# Reading a minibinder's interface with phosphoglycerate mutase

W128 is the lone tryptophan in a loop-rich site on the target, 2,3-bisphosphoglycerate-dependent phosphoglycerate mutase from Hyphomicrobiales. The site also offers arginines, acidic side chains and a hydrophobic stretch of loop.

Target sequence: MGARTIRFLVGLAAGFLVLPHPVSAQEVIYIVRHSDPPSTLNLDEILDETPLSESGQQRAKMLAERLKDAGVTAIYATQATRTVETAEPLAKTRGLEIRVHSYEDSDGLVRLLRSENGRDRVLVVGHWSTIPEILKALGYPEEVKIERSAYDNLFVVVPKEEQAPIVLHLHY

Starting minibinder, 65 residues: MELDLEDYKIVIEKDKDGNIVTIIYDKKLKIVTVKDENGNILLKFMAEDFSFDKVYEELKKIFNL

A model of the two together, with the target as the first chain:
């Protein structure tokens, strides 16, 4: 029952041989904010190049542990280093590349998710200011409020055909 | 000079050499863009982790505003 796909072509039009993973996985989008930045405010700590703090690195590892069996096959981050670093532990565990998409273009991101990842389970690492826009672009009708100081929110988005998605707001 | 529009905050300053520096803050996305008087982007970054007032104080130091 591991994460391995088994292909076996015997009778019943081999495409019906049920493989143990992932069986036509339900599309799921996991959305988190980048993990904790440094607490001091200097220019090198407000730029897109600013790395995670030590506590942010720990949170990134916790994210990877929480999602290790979630079936993630694609990872998106922004051009900000802290979003890439938040995704790095899971990316390494899963052997996945981290795809960078501009934090200026939430609609473009969602179009990519639909066109390239419509059957995938995807991790999206974004920002406090962009996550509400991403959820809105995904069709979620409710206003989303995230505390600026909170780095532990996890949104689990299950798209629905011609309906608003199911969105679970969790914490990790 | 400061312009406070619905979606943007724009601050136009002179540095110590008299050069014009324009700071543009996207209020929704919390993105800061700093331009010179020719429109070239000097700096652009996601500032969502901090208040604009704190970001602006740092920009003043860096650009000698």

Every verdict on binding comes from a predicted interface score, and the structures too are computed rather than measured. Each design is made from the best design so far and compared with it.

## 1. F45V + D49I

Binder F45, on strand 5, rests against target I46 and L47. Binder D49, in the following loop, forms salt bridges with target R33 and R82, hydrogen-bonds to H34 and Y151, and touches P37. What happens when both become branched aliphatic residues?

The predicted loss is large, and no reliable complex emerges. Lost charge pairing and reduced packing could both contribute.

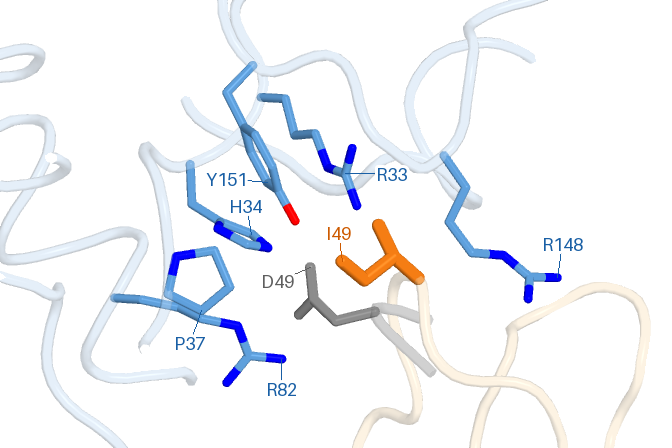
D49I laid onto the earlier design's pose, with the old side chain gray, the new one orange, and target residues including R33 and R82 blue. Throughout, dashed lines are the polar contacts of just the one model drawn; some don't hold up in repeat predictions, and the text doesn't count them.

## 2. L29F

Binder loop residue L29 hydrogen-bonds to target S129 through its backbone. Does an aromatic side chain matter here?

The calculation disfavors it and cannot place the binder with confidence. The ring may be hard to accommodate while keeping that backbone bond.

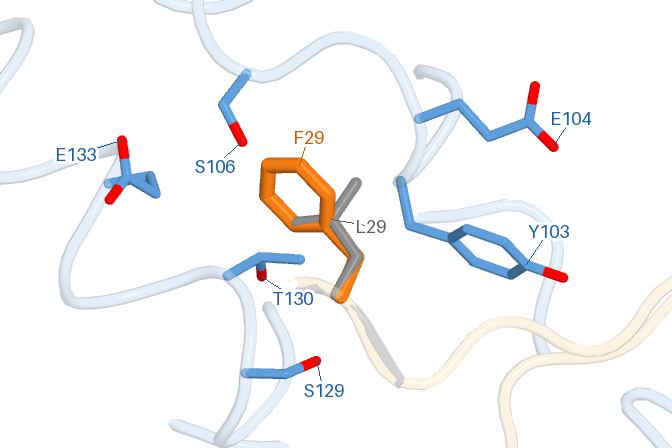
L29F near target E104, S129 and E133.

## 3. I31V + D49P

Binder I31, on strand 4, lies against target Y103 and E104, while binder D49 pairs with the target's arginines. How do valine and proline compare?

They are predicted to weaken binding, and the pose is uncertain. Proline removes the charge and restricts the loop, and valine trims the packing, so either could be responsible.

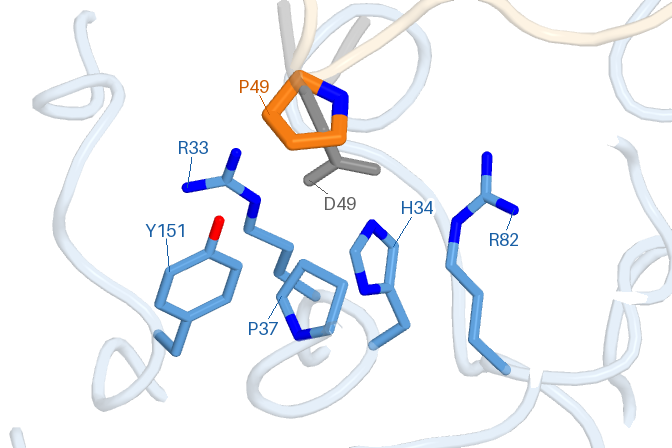
D49P with target R33, H34, R82 and Y151.

## 4. F45A + M46K

Binder F45 covers target I46 and L47. Its neighbor M46 touches target Y103 and H127 and makes backbone hydrogen bonds to target D48, R82 and Y103. What do alanine and lysine do to this strand?

The design is far inferior by the score, with no dependable pose. Plausibly, alanine leaves a gap while lysine brings charge into a packed spot.

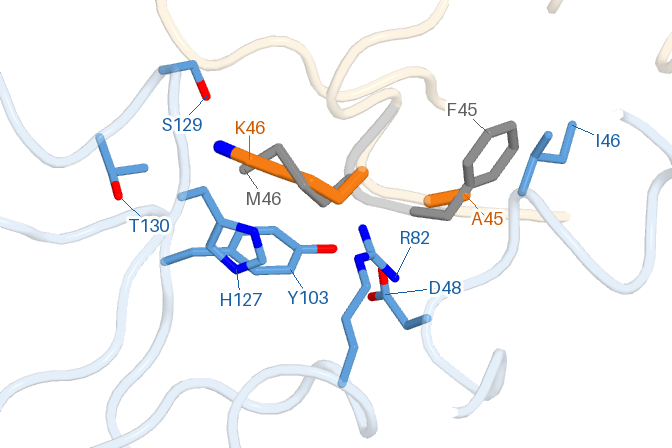
M46K + F45A laid onto the earlier design's pose, with target I46, Y103 and H127.

## 5. E48D + F50Y

In the binder's loop, E48 forms a salt bridge with target R33, hydrogen-bonds to H34 and the W128 backbone, and leans on H127 and W128. Binder F50 touches target L41 and I46. What follows from a shorter acid and an added hydroxyl?

The pair is predicted to strengthen binding and becomes the best design so far. Binder D48 trades the R33 and H34 contacts for hydrogen bonds to target S129 and R148, keeping the one to W128. Binder Y50 retains the ring's packing and adds a hydrogen bond to the backbone of target P38. Either change could explain the gain.

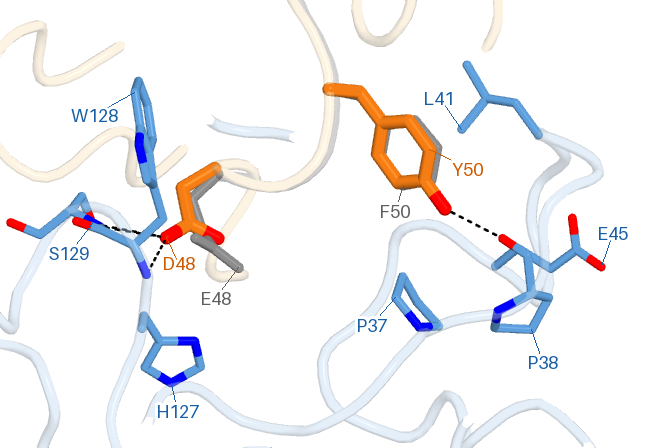
E48D + F50Y with target P38, L41, W128 and S129.

## 6. F45M + K54Y

Binder F45 meets target I46 and L47, and binder K54, on the helix, meets target L41. What if one position loses a ring and the other acquires one?

The result is a predicted loss. Binder Y54 adds a hydrogen bond to the target L41 backbone, but M45 no longer reaches target I46. Binder D48 also lets go of target R148, and binder E58 of target N42. These losses seem to outweigh the new bond.

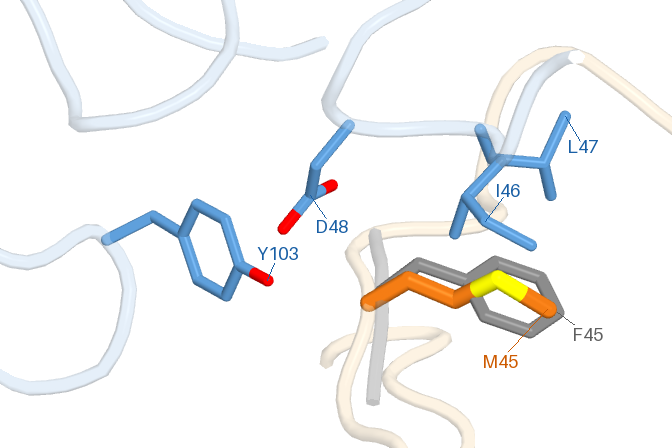
F45M beside target I46 and L47.

## 7. I31K + D49A

Binder I31 contacts target Y103 and E104, and binder D49 bridges target R33 and R82. How does adding a positive charge and removing a negative one fare?

It is strongly disfavored by the calculation, which finds no convincing pose. Any attraction between lysine and target E104 apparently cannot offset what the old side chains supply.

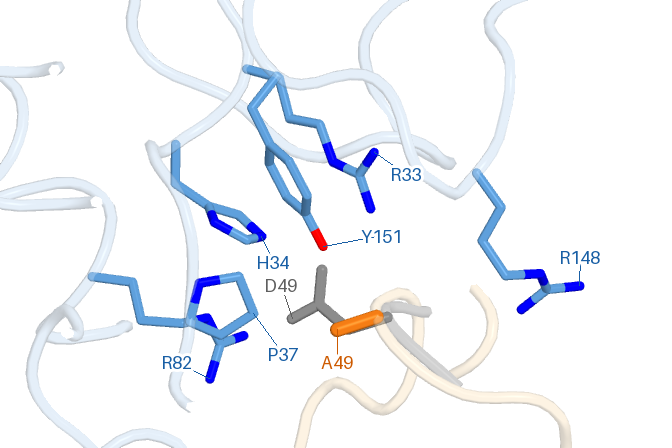
D49A with target R33, H34, R82 and Y151.

## 8. K54N

Binder K54 lies against target L41. Does a shorter, neutral side chain make a difference?

The mutation is predicted to be harmless, but brings no clear gain and is not kept. N54 still touches target L41, suggesting that this contact does not need lysine. Binder Y50 and E58 gain hydrogen bonds to the backbones of target E45 and L43, without evident benefit.

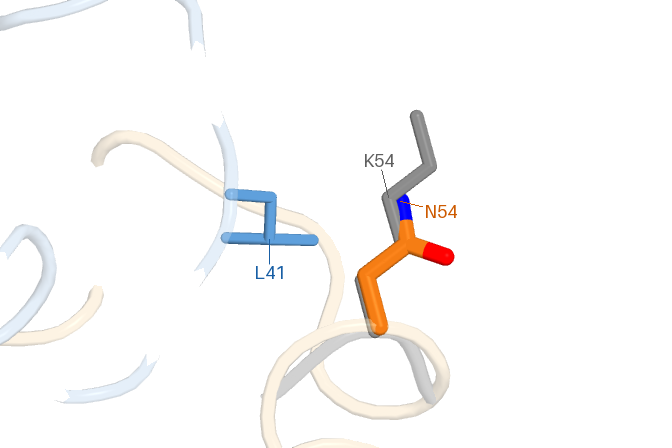
K54N beside target L41.

## 9. M46N + D48H

Binder M46 sits against target Y103 and H127, while binder D48 hydrogen-bonds to target W128, S129 and R148. What comes of an amide and an imidazole here?

A large predicted loss follows, and the binder's placement is unresolved. Asparagine probably packs less well than methionine, and histidine may not fit the aspartate's network.

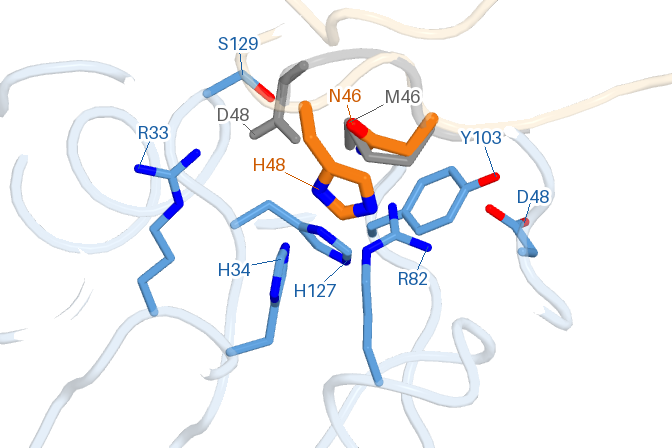
M46N + D48H laid onto the earlier design's pose, with target Y103, H127 and S129.

## 10. Y50D + E58K

Binder Y50 contacts target P38, L41 and I46, and binder helix residue E58 touches target L41 and N42. How does the interface respond to these changes in charge?

They are predicted to be very harmful, leaving no trustworthy pose. An acid facing hydrophobic residues is a likely cause, though the helix's charge reversal may contribute.

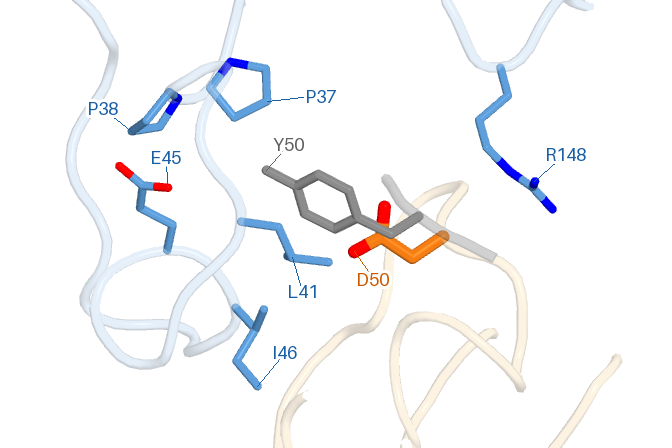
Y50D laid onto the earlier design's pose, with target P38, L41 and I46.

## 11. F45M

Binder F45 spans target I46 and L47. What does methionine do on its own?

This design is inferior by the score. M45 keeps target L47 but loses I46, while binder E58 shifts from target N42 to L43. The broad ring seems to cover this patch better than a flexible chain does.

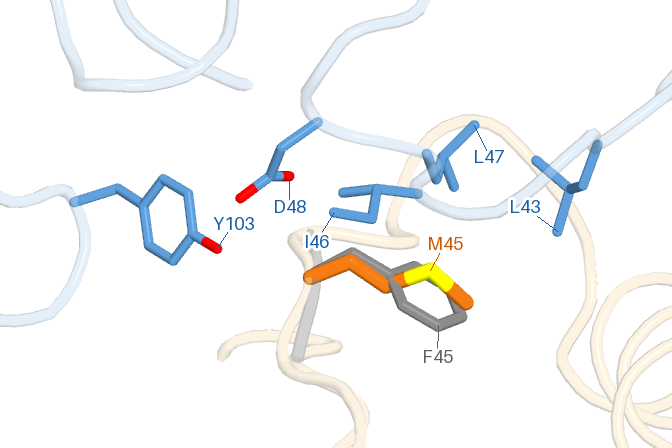
F45M with target L43, I46 and L47.

## 12. D49Y

Binder D49 engages target R33, R82, H34, Y151 and P37. How does tyrosine compare?

It is predicted to weaken binding. Y49 keeps target P37 and hydrogen-bonds to the target E45 backbone, but loses the aspartate's polar partners. Binder D48 and Y50 also lose their bonds to target S129 and P38, so D49 probably helps position the whole loop.

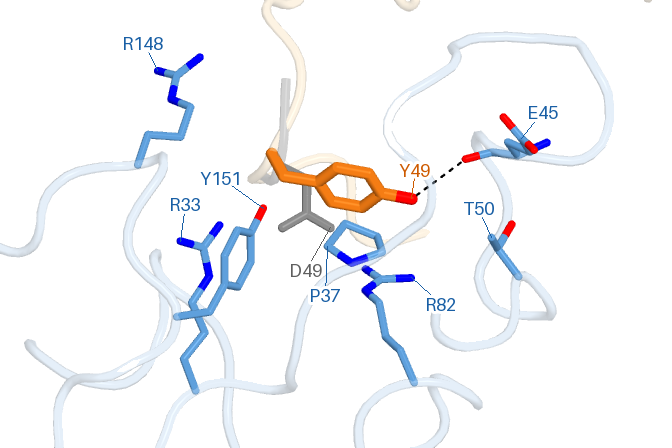
D49Y with target R33, P37, E45 and R82.

## 13. L29Y + F45V

The backbone of binder L29 bonds to target S129, and binder F45 rests on target I46 and L47. What if the first grows and the second shrinks?

The calculation heavily disfavors the pair and settles on no reliable pose. Crowding at 29 and lost coverage at 45 would both fit the earlier single mutations.

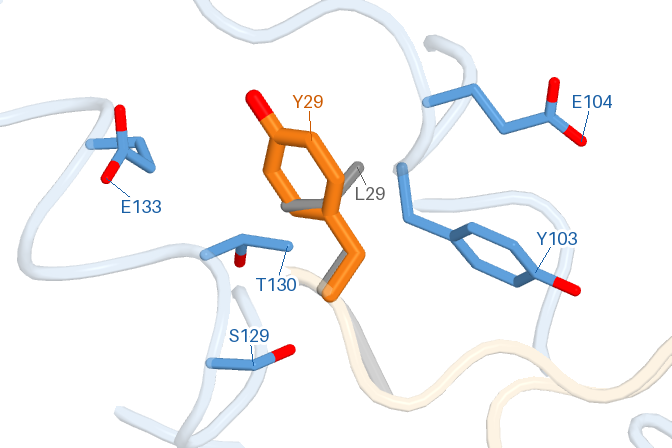
L29Y near target E104, S129 and E133.

## 14. K30R + I31R

On strand 4, binder K30 lies along target W128 and S129, and binder I31 along target Y103 and E104. What is the effect of arginine at both?

Predicted binding falls sharply, with no well-defined complex. The bulky guanidinium groups may disrupt close packing, but their effects cannot be separated.

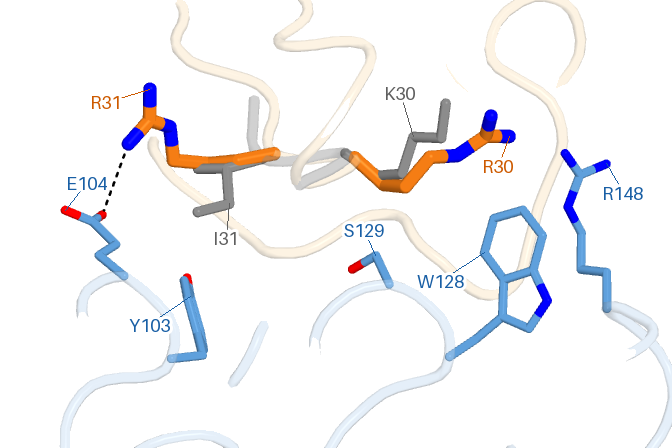
K30R + I31R with target Y103, E104, W128 and S129.

## 15. Y8K + S51P

Binder Y8, on strand 2, has no consistent contact with the target, and binder loop residue S51 only grazes target R148. Do such peripheral positions matter?

The predicted gain is large, and both mutations are carried forward. K8 and P51 engage the target no more than their predecessors, although binder E58 gains a hydrogen bond to the target L43 backbone. The contacts do not explain a change this large. Proline might steady the loop, but neither mutation is tested alone.

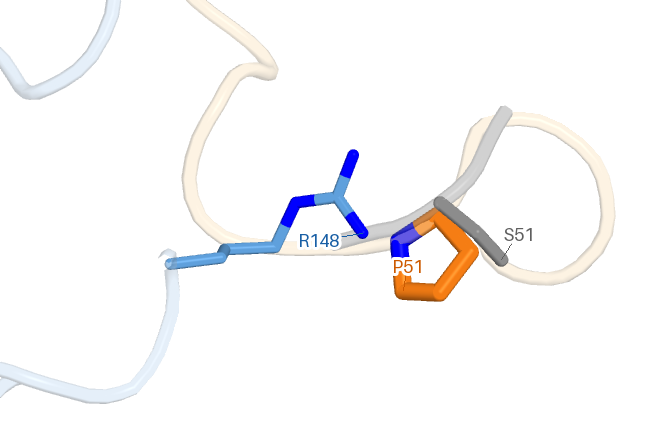
S51P beside target R148.

## 16. I62K

Binder I62, on the helix, touches target L43. What happens with lysine in its place?

It is favored by the calculation and joins the best design so far. K62 still touches target L43, presumably through its hydrocarbon stem. Binder P51 now rests on target R148 and binder V55 on target I46, while binder E58 moves its packing from target I46 to L43. The helix may be settling more snugly.

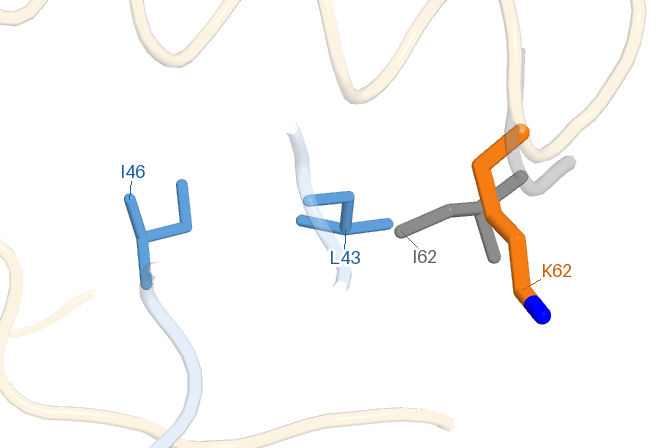
I62K with target L43 and I46.

## 17. F45N + M46Y

Binder F45 now contacts target L43, I46 and L47, and binder M46 meets target Y103 and H127. How does an amide followed by an aromatic ring fare?

By the score it is far inferior, and no credible pose appears. Asparagine likely suits the hydrophobic patch poorly, and tyrosine may be too bulky for methionine's space.

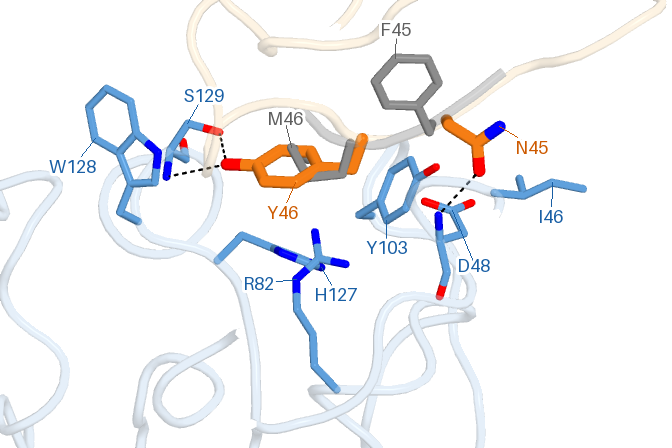
M46Y + F45N with target I46, Y103 and H127.

## 18. M46Y + K54I

Binder M46 nestles against target Y103 and H127, and binder K54 against target L41. What do tyrosine and isoleucine do with binder F45 intact?

They are predicted to weaken binding greatly, and the pose is again uncertain. Since position 54 tolerates asparagine, suspicion falls on M46Y, though isoleucine could carry its own cost.

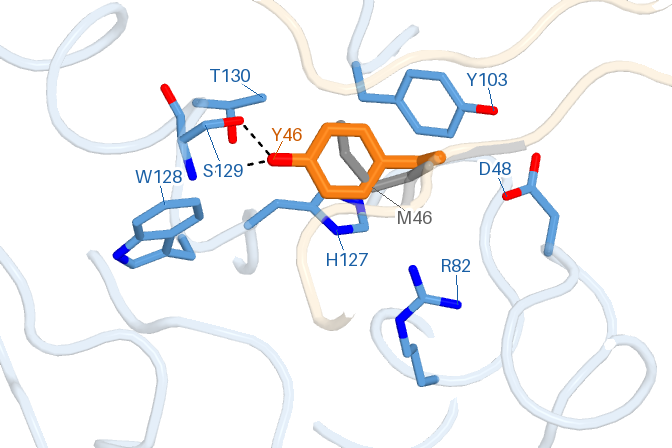
M46Y with target R82, Y103 and H127.

## The best design and what the target wants

Design 16 is the best overall, far superior to the start by the score and with a confidently modelled interface. It carries Y8K + E48D + F50Y + S51P + I62K.

Final sequence: MELDLEDKKIVIEKDKDGNIVTIIYDKKLKIVTVKDENGNILLKFMADDYPFDKVYEELKKKFNL

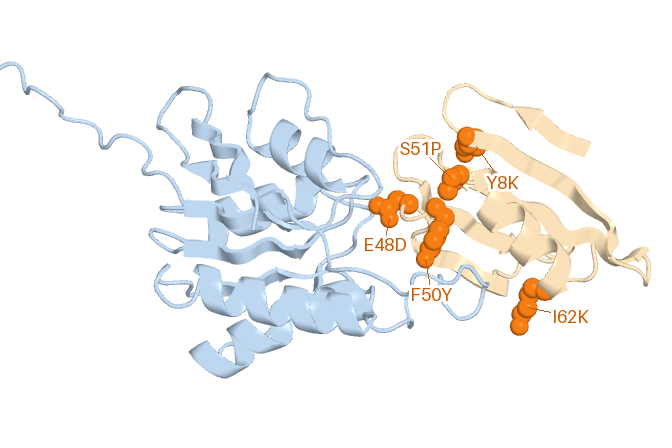
The final complex, with the target pale blue, the binder pale orange, and side chains that differ from the start as orange spheres.

The predictions favor an interface built on binder strand 5 and the loop after it. Single mutations support phenylalanine at 45, against target L43, I46 and L47, and aspartate at 49, paired with target R33 and R82. Paired mutations give less direct support to methionine at 46 beside target Y103 and H127, aspartate at 48 beside target W128 and S129, and tyrosine at 50 reaching target P38.

Around this core, the calculation favors keeping binder L29, K30 and I31, adding K8 and P51 together, and placing lysine at 62, while position 54 accepts lysine or asparagine. It disfavors aromatic rings at binder 29, smaller side chains at 45 and loss of the acid at 49, along with every tested combination that replaces M46 or puts a charge at 31 or 50.